Nanobody mutants against a bacterial ATP synthase delta/epsilon subunit N-terminal domain

The target was the ATP synthase F1 complex delta/epsilon subunit N-terminal domain-containing protein, from bacteria.

Target sequence: MKVTILNPKHVLFEGEAKNVFLPGDMAEFELMDYHAPIVSLLKPGNVIVDWKKKIPIKQGMVKFDNNECMILVEE

Starting nanobody, the first baseline, numbered sequentially from its first residue: QVQLQESGGGLVQAGGSLRLSCAASGSIRGAPIETWYRQAPGKQREWVATMYNDLRPSYASSVEGRFTLSRDNAKNTVYLQMNSLKPEDTAVYYCNLLSVRGDYWGQGTQVTVSS

Predicted complex (target, then binder):
């Protein structure tokens, strides 16, 4: 899946990834290839790309659709 | 609020075996990604093995077939069984628990494999 992670000033991550773990507002969850479309708010915590890449966030949102994952965050 | 304690390191002859333990104390929120890393003096830290949510573990090619990662949920402890040890396995071994809520590291345990 294509993953793009942005804050208001910079691109924090852009590229192909196998999974992303997200601190969703209701519960933590994992996105992978061909996940159903979803929009979710994100709580403070870590966005984790490919089991290893940690991006700490204060808040954000995710949109997943058409095998593309867009994550907007505040660090 | 999570503390990790590695144990089981030591000196062993080539071809021998050791079992490393990583005991977690405190409350672990969510399903952590459980990873072992190792670092030899003067080298970069190297990934060894990873397990998530009791799914089949993944291993670095240099250790696959020799090392086995497992977990005891009742004891909140992750094990790395290391068989057929080689001198190149000599390193400080670190356990890591990574989740959306935290990133926790142990202090490391020394493994030395003599020829």
């Amino acid at each position: 899946m294509k993953v793009t992670i942005l804050n208001p000033k910079h691109v924090l991550f852009e590229g192909e990834a196998k999974n992303v773990f997200l601190p969703g507002d209701m519960a933590e969850f994992e996105l992978m290839d061909y996940h159903a479309p979803i929009v979710s708010l994100l709580k403070p915590g870590n966005v984790i790309v490919d089991w290893k890449k940690k991006i700490p966030i204060k808040q954000g949102m995710v949109k997943f659709d058409n095998n593309e994952c867009m994550i907007l965050v505040e660090e | 609020q999570v503390q990790l304690q590695e144990s089981g390191g030591g000196l062993v002859q080539a071809g021998g075996s050791l079992r490393l333990s990583c005991a977690a104390s405190g409350s672990i929120r969510g399903a952590p990604i459980e990873t072992w890393y190792r670092q030899a003096p003067g080298k970069q830290r190297e990934w060894v093995a990873t397990m998530y949510n009791d799914l089949r573990p993944s291993y670095a090619s240099s250790v696959e077939g020799r090392f086995t990662l497992s977990r005891d949920n009742a004891k909140n402890t992750v094990y790395l069984q290391m068989n057929s040890l080689k001198p190149e396995d000599t390193a400080v071994y670190y356990c890591n628990l990574l989740s959306v809520r935290g990133d926790y590291w142990g202090q490391g345990t020394q493994v030395t494999v003599s020829s």

All structures and binding effects described here were computed with a model, and none were measured in the laboratory.

1. The mutant P32N + D103E was predicted to be strongly damaging, so the baseline did not change. Pro32, in CDR1, had no steady contact with the target. Asp103, in CDR3, packed against target Lys54 and formed a salt bridge with it. Glu103 kept the negative charge but was longer, which may have suited that pairing less well. The model gave no reliable placement for the mutant, so the two replacements could not be separated.

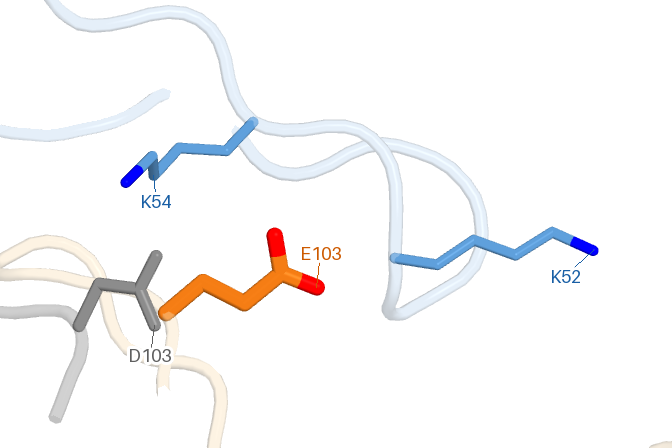
Close-up of D103E near target Lys52 and Lys54, with the old side chain in gray, the new one in orange and the target's residues in blue. Throughout, dashed lines are the polar contacts of just the one model drawn; some don't hold up in repeat predictions, and the text doesn't count them.

2. The mutant L98G was predicted to be strongly damaging, and the baseline was kept. Leu98, in CDR3, lay against target Ile48 and the chain of target Lys54. Glycine has no side chain to fill that space. Because this was a single replacement, the predicted loss could be assigned to position 98, probably through the missing hydrophobic contact. The mutant's own contacts could not be read with confidence.

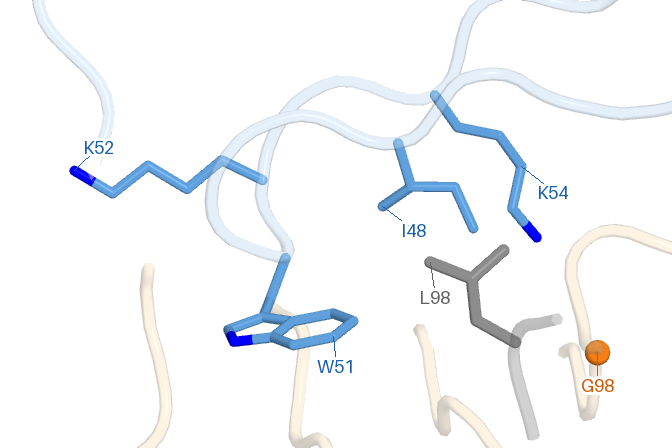
Close-up of L98G, with target Ile48, Trp51, Lys52 and Lys54 drawn.

3. The mutant G30F + I33L was predicted to be damaging, though not severely, and was not carried forward. Both positions are in CDR1. Gly30 only grazed target Glu28, while Ile33 sat against a hydrophobic group made of target Phe21, Ile48 and Trp51. Leu33 was still hydrophobic but differently branched, and Phe30 put a large ring where there had been no side chain. Either change could have disturbed the fit. The modelled pose was too uncertain to say which.

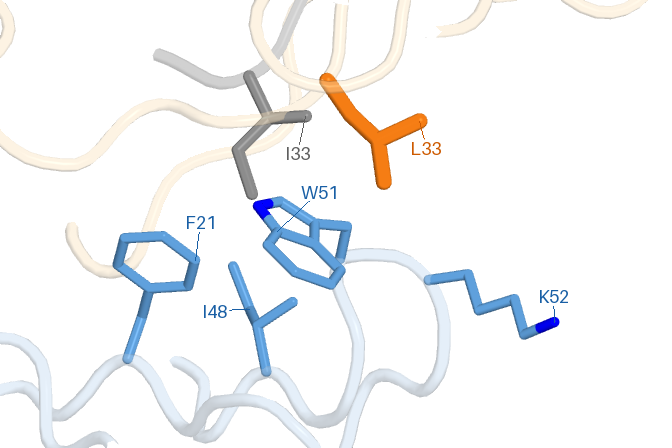
Close-up of I33L, with target Phe21, Ile48, Trp51 and Lys52 drawn.

4. The mutant L98W + D103E was predicted to be strongly damaging, leaving the baseline in place. In CDR3, Leu98 covered target Ile48 and Lys54, and Asp103 paired with the same lysine through its charge. Trp98 was hydrophobic but much bulkier than leucine, so it may have been too large for the space. Glu103 again lengthened the acidic side chain. No dependable pose was obtained, and the shares of the two replacements remained unknown.

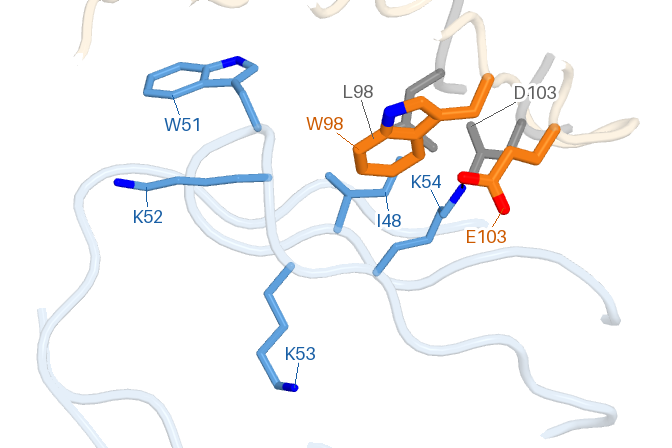
Close-up of L98W and D103E, with target Ile48, Trp51, Lys52, Lys53 and Lys54 drawn.

5. The mutant S99R + G102L was predicted to be strongly damaging, so work continued from the same baseline. Ser99, in CDR3, made a hydrogen bond to target Asn46 through its backbone, not its side chain. Gly102, nearby in the same loop, came only marginally close to Asn46. Both replacements added considerable bulk, which may have been hard to fit beside the target strand. With no trustworthy pose, neither could be singled out.

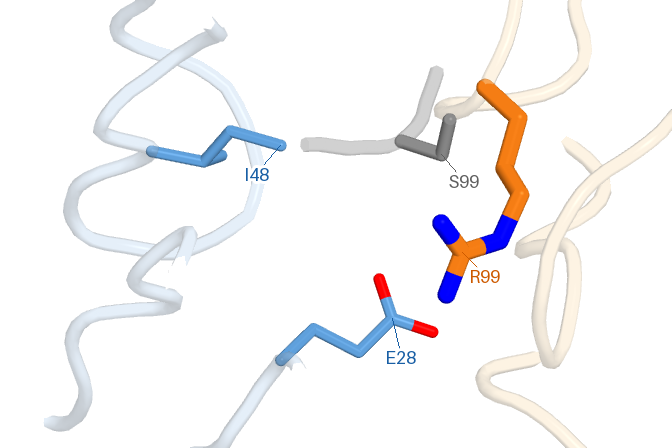
Close-up of S99R laid onto the earlier design's pose, with target Glu28 and Ile48 drawn.

6. The mutant Y52S + L98I was predicted to be damaging, and the baseline stood. Tyr52, in CDR2, placed its ring against target Phe21; serine is small and polar and could not cover the same surface. In CDR3, Leu98 contacted target Ile48 and Lys54, and isoleucine kept the hydrophobic character while changing the shape. The lost ring is a plausible cause, but the model did not settle on a clear arrangement and the effects were not separated.

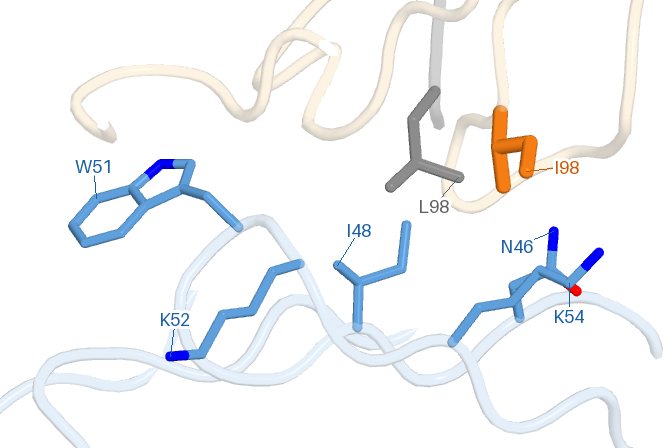
Close-up of L98I, with target Asn46, Ile48, Trp51, Lys52 and Lys54 drawn.

7. The mutant G30N + G102P was predicted to be strongly damaging and was set aside in favor of the baseline. Gly30, in CDR1, lightly approached target Glu28, and Gly102, in CDR3, did the same at target Asn46. Neither glycine supplied a major contact. Proline is much more rigid than glycine, so it may have altered the shape of CDR3, but this is only an inference: the new pose was unreliable and Asn30 changed at the same time.

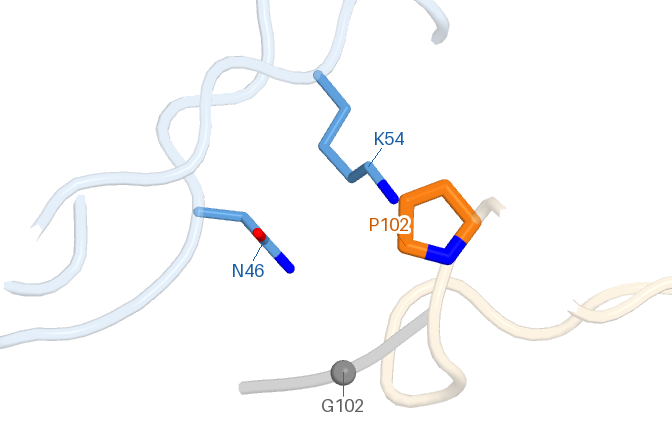
Close-up of G102P laid onto the earlier design's pose, with target Asn46 and Lys54 drawn.

8. The mutant Y52L + G102P was predicted to be damaging, and the baseline was again retained. At position 52 in CDR2, leucine kept a hydrophobic side chain but removed the aromatic ring that had rested on target Phe21. In CDR3, proline replaced the flexible Gly102 near target Asn46. A stiffened loop could again have contributed. The model could not place the mutant confidently, so the contacts did not show which replacement mattered more.

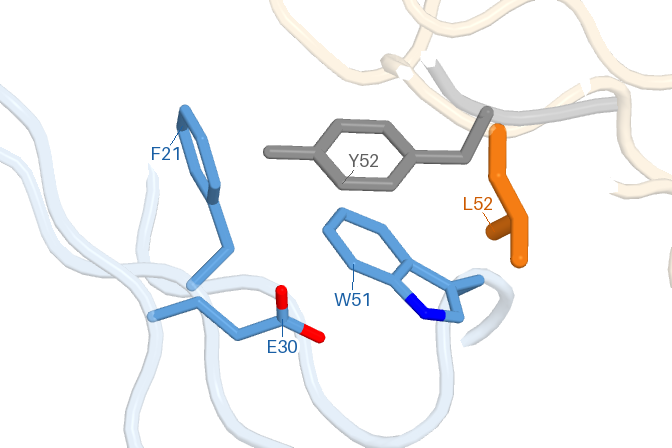
Close-up of Y52L, with target Phe21, Glu30 and Trp51 drawn.

9. The mutant S99A + V100L was predicted to be strongly damaging, and the baseline remained the reference. Both residues are in CDR3. Ser99 bonded to target Asn46 through its backbone, a link that alanine could in principle also make. Val100 did more: its side chain packed among target Phe21, Leu22, Pro23 and Glu28, while its backbone hydrogen-bonded with that of Asn46. Leucine is larger than valine and may have crowded this site, though the pair was not resolved and no firm pose emerged.

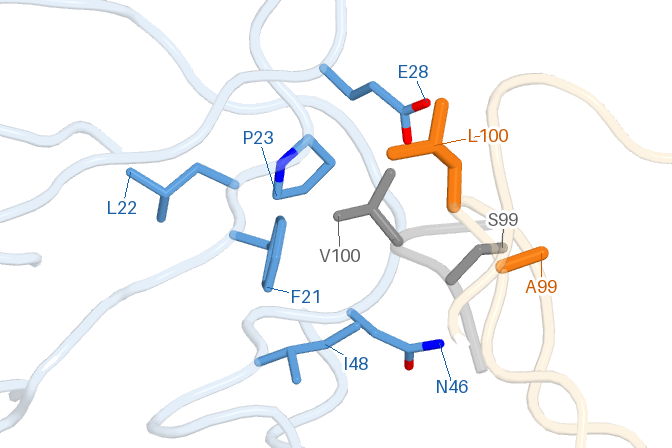
Close-up of S99A and V100L laid onto the earlier design's pose, with target Phe21, Leu22, Pro23, Glu28, Asn46 and Ile48 drawn.

10. The mutant A31Y + Y52K was predicted to be strongly advantageous and became the new baseline. In CDR1, Ala31 had offered only a backbone hydrogen bond to target Glu28; Tyr31 instead packed across target Phe21, Glu28, Phe29 and Glu30. In CDR2, Tyr52 had touched target Phe21, whereas the new Lys52 lay against target Trp51. Neighboring Asn53 gained a hydrogen bond to Trp51, and framework Trp47 lost its contact with target Lys52. The broad new aromatic contact of Tyr31 probably helped, but the two replacements were never tested apart.

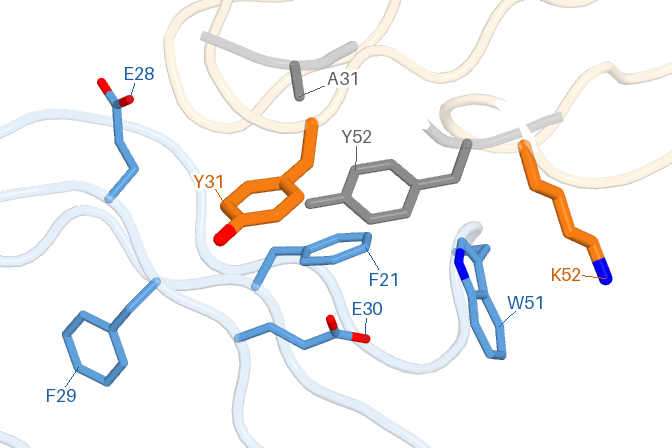
Close-up of A31Y and Y52K, with target Phe21, Glu28, Phe29, Glu30 and Trp51 drawn.

11. The mutant K52D + L98Q was predicted to be strongly damaging against the new baseline, which was kept. The nanobody's Lys52, in CDR2, had packed on target Trp51; aspartate is shorter and reverses the charge. In CDR3, glutamine put a polar group where Leu98 had met target Ile48 and Lys54. Loss of hydrophobic cover at position 98 is a reasonable explanation, but the replacement at 52 may have contributed too, and the modelled pose was not dependable.

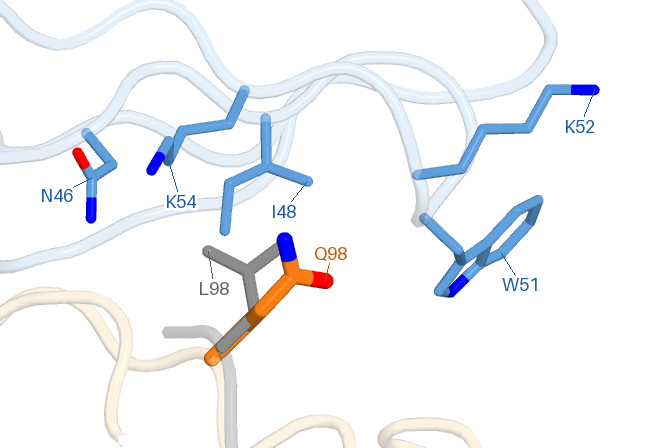
Close-up of L98Q laid onto the earlier design's pose, with target Asn46, Ile48, Trp51, Lys52 and Lys54 drawn.

12. The mutant Y31W + L98F was predicted to be strongly damaging, and the baseline did not move. Tyr31, in CDR1, had spread over target Phe21, Glu28, Phe29 and Glu30. Tryptophan kept an aromatic side chain there but was larger and lacked the hydroxyl. Phe98, in CDR3, was likewise hydrophobic but bulkier than the leucine that had covered target Ile48 and Lys54. Poor fit at one or both sites is possible; without a reliable pose, the contacts did not decide it.

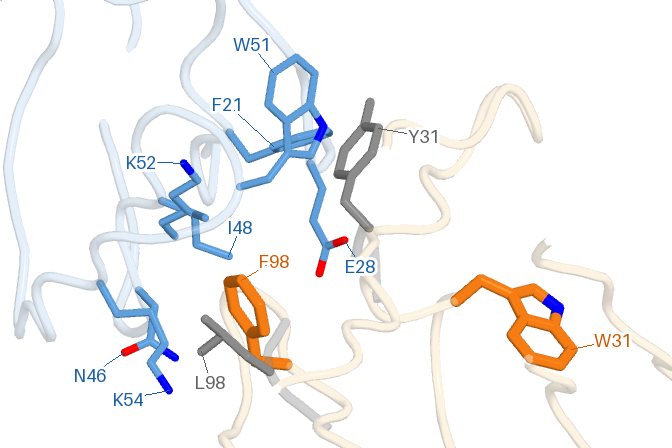
Close-up of Y31W and L98F, with target Phe21, Glu28, Asn46, Ile48, Trp51, Lys52 and Lys54 drawn.

13. The mutant P32N was predicted to be damaging, so the baseline was unchanged. Residue 32 lies in CDR1 between Tyr31 and Ile33, both of which touched the target, but it had no steady target contact itself, either as proline or as asparagine. Asparagine is more flexible than proline, so the replacement may have loosened the loop that holds its neighbors. The listed contacts did not show this directly.

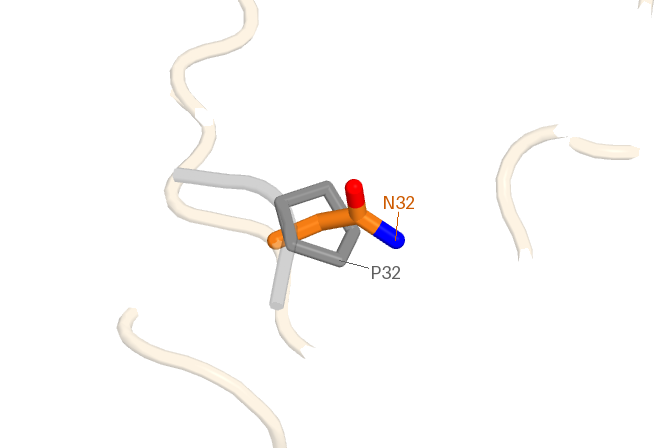
Close-up of P32N, with no target residue near enough to be drawn.

14. The mutant D54S was predicted to be strongly damaging, and the earlier baseline was kept. Asp54, in CDR2, had no steady contact with the target, and neither did Ser54. The visible change was next door, where Asn53 lost its hydrogen bond to target Trp51. Serine removed a negative charge, which may have helped keep this loop in a suitable shape. That would be an indirect effect, inferred from the neighboring contact.

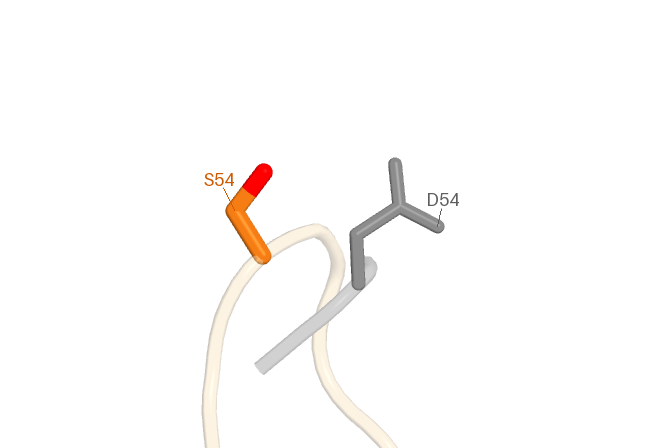
Close-up of D54S, with no target residue close enough to be drawn.

15. The mutant Y31K was predicted to be strongly damaging, and the baseline held. Tyr31, in CDR1, had packed on target Phe21, Glu28, Phe29 and Glu30. Lys31 still touched Phe21, hydrogen-bonded to Glu28 through its backbone and formed a salt bridge with Glu30. The packing on Phe29 disappeared, as did the hydrogen bond from Asn53 to target Trp51. The added charge pairing apparently did not make up for the lost aromatic surface.

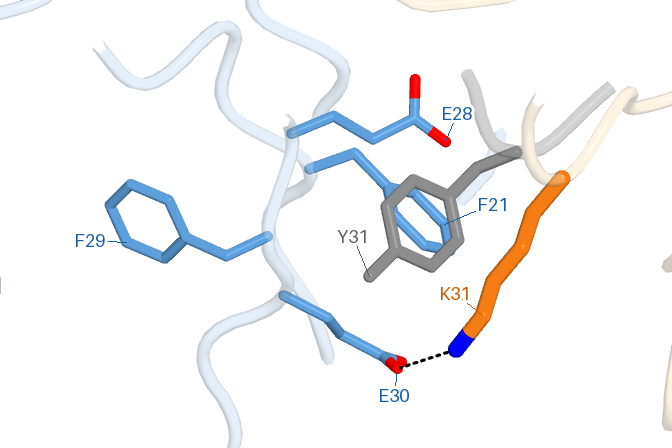
Close-up of Y31K, with target Phe21, Glu28, Phe29 and Glu30 drawn.

16. The mutant I33V + L98V was predicted to be strongly damaging and was not carried forward. Ile33, in CDR1, had packed on target Phe21, Ile48 and Trp51, while Leu98, in CDR3, had covered target Ile48 and Lys54. Valine is hydrophobic but smaller than either original residue, so both replacements may have left part of the surface around Ile48 poorly filled. The pose was uncertain, and the loss could not be divided between them.

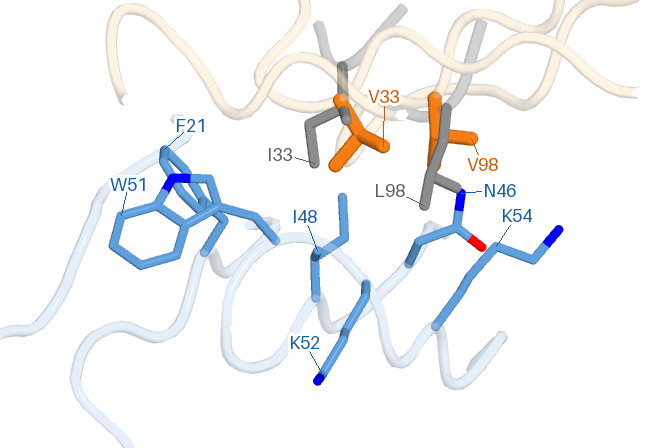
Close-up of I33V and L98V, with target Phe21, Asn46, Ile48, Trp51, Lys52 and Lys54 drawn.

17. The mutant P57T was predicted to be advantageous and replaced the baseline. Position 57, assigned to CDR2, had no steady target contact before or after the replacement. The change appeared at Asn53, which now packed on target Phe21 as well. Threonine is less rigid than proline and may have let CDR2 settle slightly differently, but the contacts only hint at such an indirect effect.

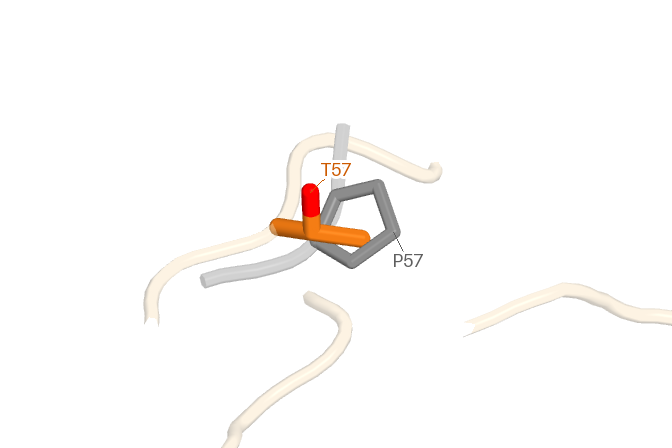
Close-up of P57T, with no target residue close enough to be drawn.

18. The mutant Y31F + V100F was predicted to be strongly damaging relative to the updated baseline, which was retained. In CDR1, phenylalanine kept the ring of Tyr31 but removed its polar hydroxyl, at a site bordered by target Phe21, Glu28, Phe29 and Glu30. In CDR3, Val100 had packed on target Phe21, Leu22 and Glu28, with a backbone link to Asn46. Phe100 was much larger and may not have fitted there. The mutant had no firm pose, and the replacements were not separated.

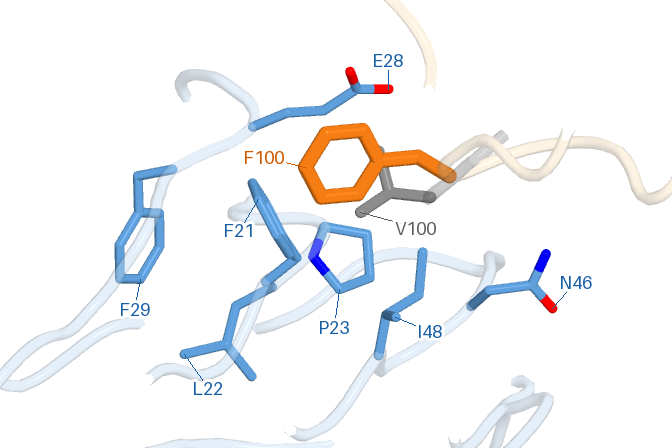
Close-up of V100F, with target Phe21, Leu22, Pro23, Glu28, Phe29, Asn46 and Ile48 drawn.

19. The mutant S99A was predicted to be tolerated, with essentially no change, so the baseline was not replaced. Ala99, in CDR3, kept the backbone hydrogen bond to target Asn46, consistent with the serine hydroxyl being dispensable. Elsewhere, Arg29 gained packing and a salt bridge with target Glu28, and Arg101 gained packing on target Pro23. Against this, Tyr31 lost its contact with Glu30 and Asn53 its contact with Phe21. These shifts were compatible with a neutral result.

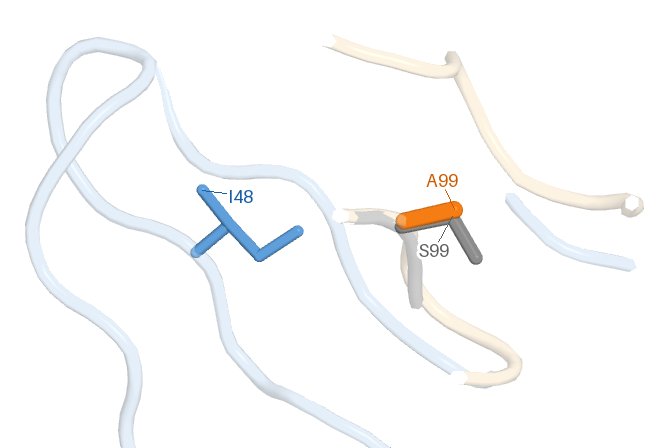
Close-up of S99A, with target Ile48 drawn.

The best design overall was the mutant from trial 17, carrying A31Y + Y52K + P57T relative to the start, and it was predicted to be strongly advantageous over the starting nanobody.

Final nanobody sequence: QVQLQESGGGLVQAGGSLRLSCAASGSIRGYPIETWYRQAPGKQREWVATMKNDLRTSYASSVEGRFTLSRDNAKNTVYLQMNSLKPEDTAVYYCNLLSVRGDYWGQGTQVTVSS

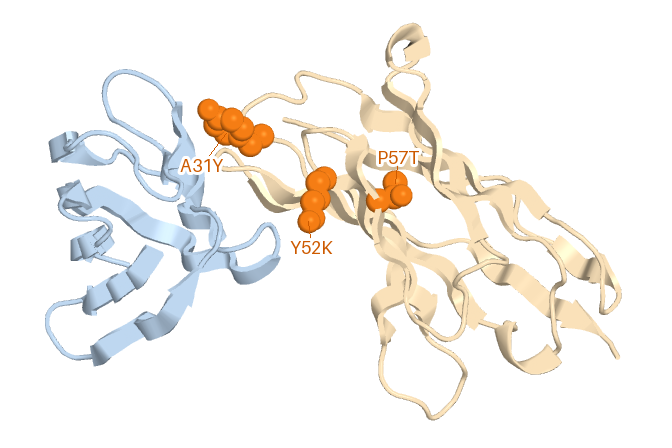
The whole final complex, with the target in pale blue, the binder in pale orange and the side chains that differ from the start as orange spheres.

What this target wants from a binder

The predictions favored a hydrophobic center with charged and polar contacts around it. Nanobody Leu98 covered target Ile48 and Lys54. Losing its side chain was strongly damaging on its own, and every other residue tried there came in a losing pair, so leucine is the safest choice. Ile33 and Val100 are also best kept: their replacements, always tested in pairs, never helped, even when hydrophobic.

At position 31, a tyrosine across target Phe21, Glu28, Phe29 and Glu30 was part of the largest predicted gain. Lysine alone was much worse there despite a salt bridge, while tryptophan and phenylalanine failed only in combinations. Lysine at 52, against target Trp51, belonged to the same gain, but its own share is unknown. Asp103 suited target Lys54 by charge; glutamate there appeared only in losing pairs.

Position 99 needs its backbone bond to target Asn46 more than a particular small side chain, since alanine was tolerated. Bulk or stiffness at Gly102 is best avoided, though this too rests on paired replacements. Residues that do not touch the target still deserve care: Pro32 and Asp54 were each worth keeping, while threonine at 57 was predicted to help.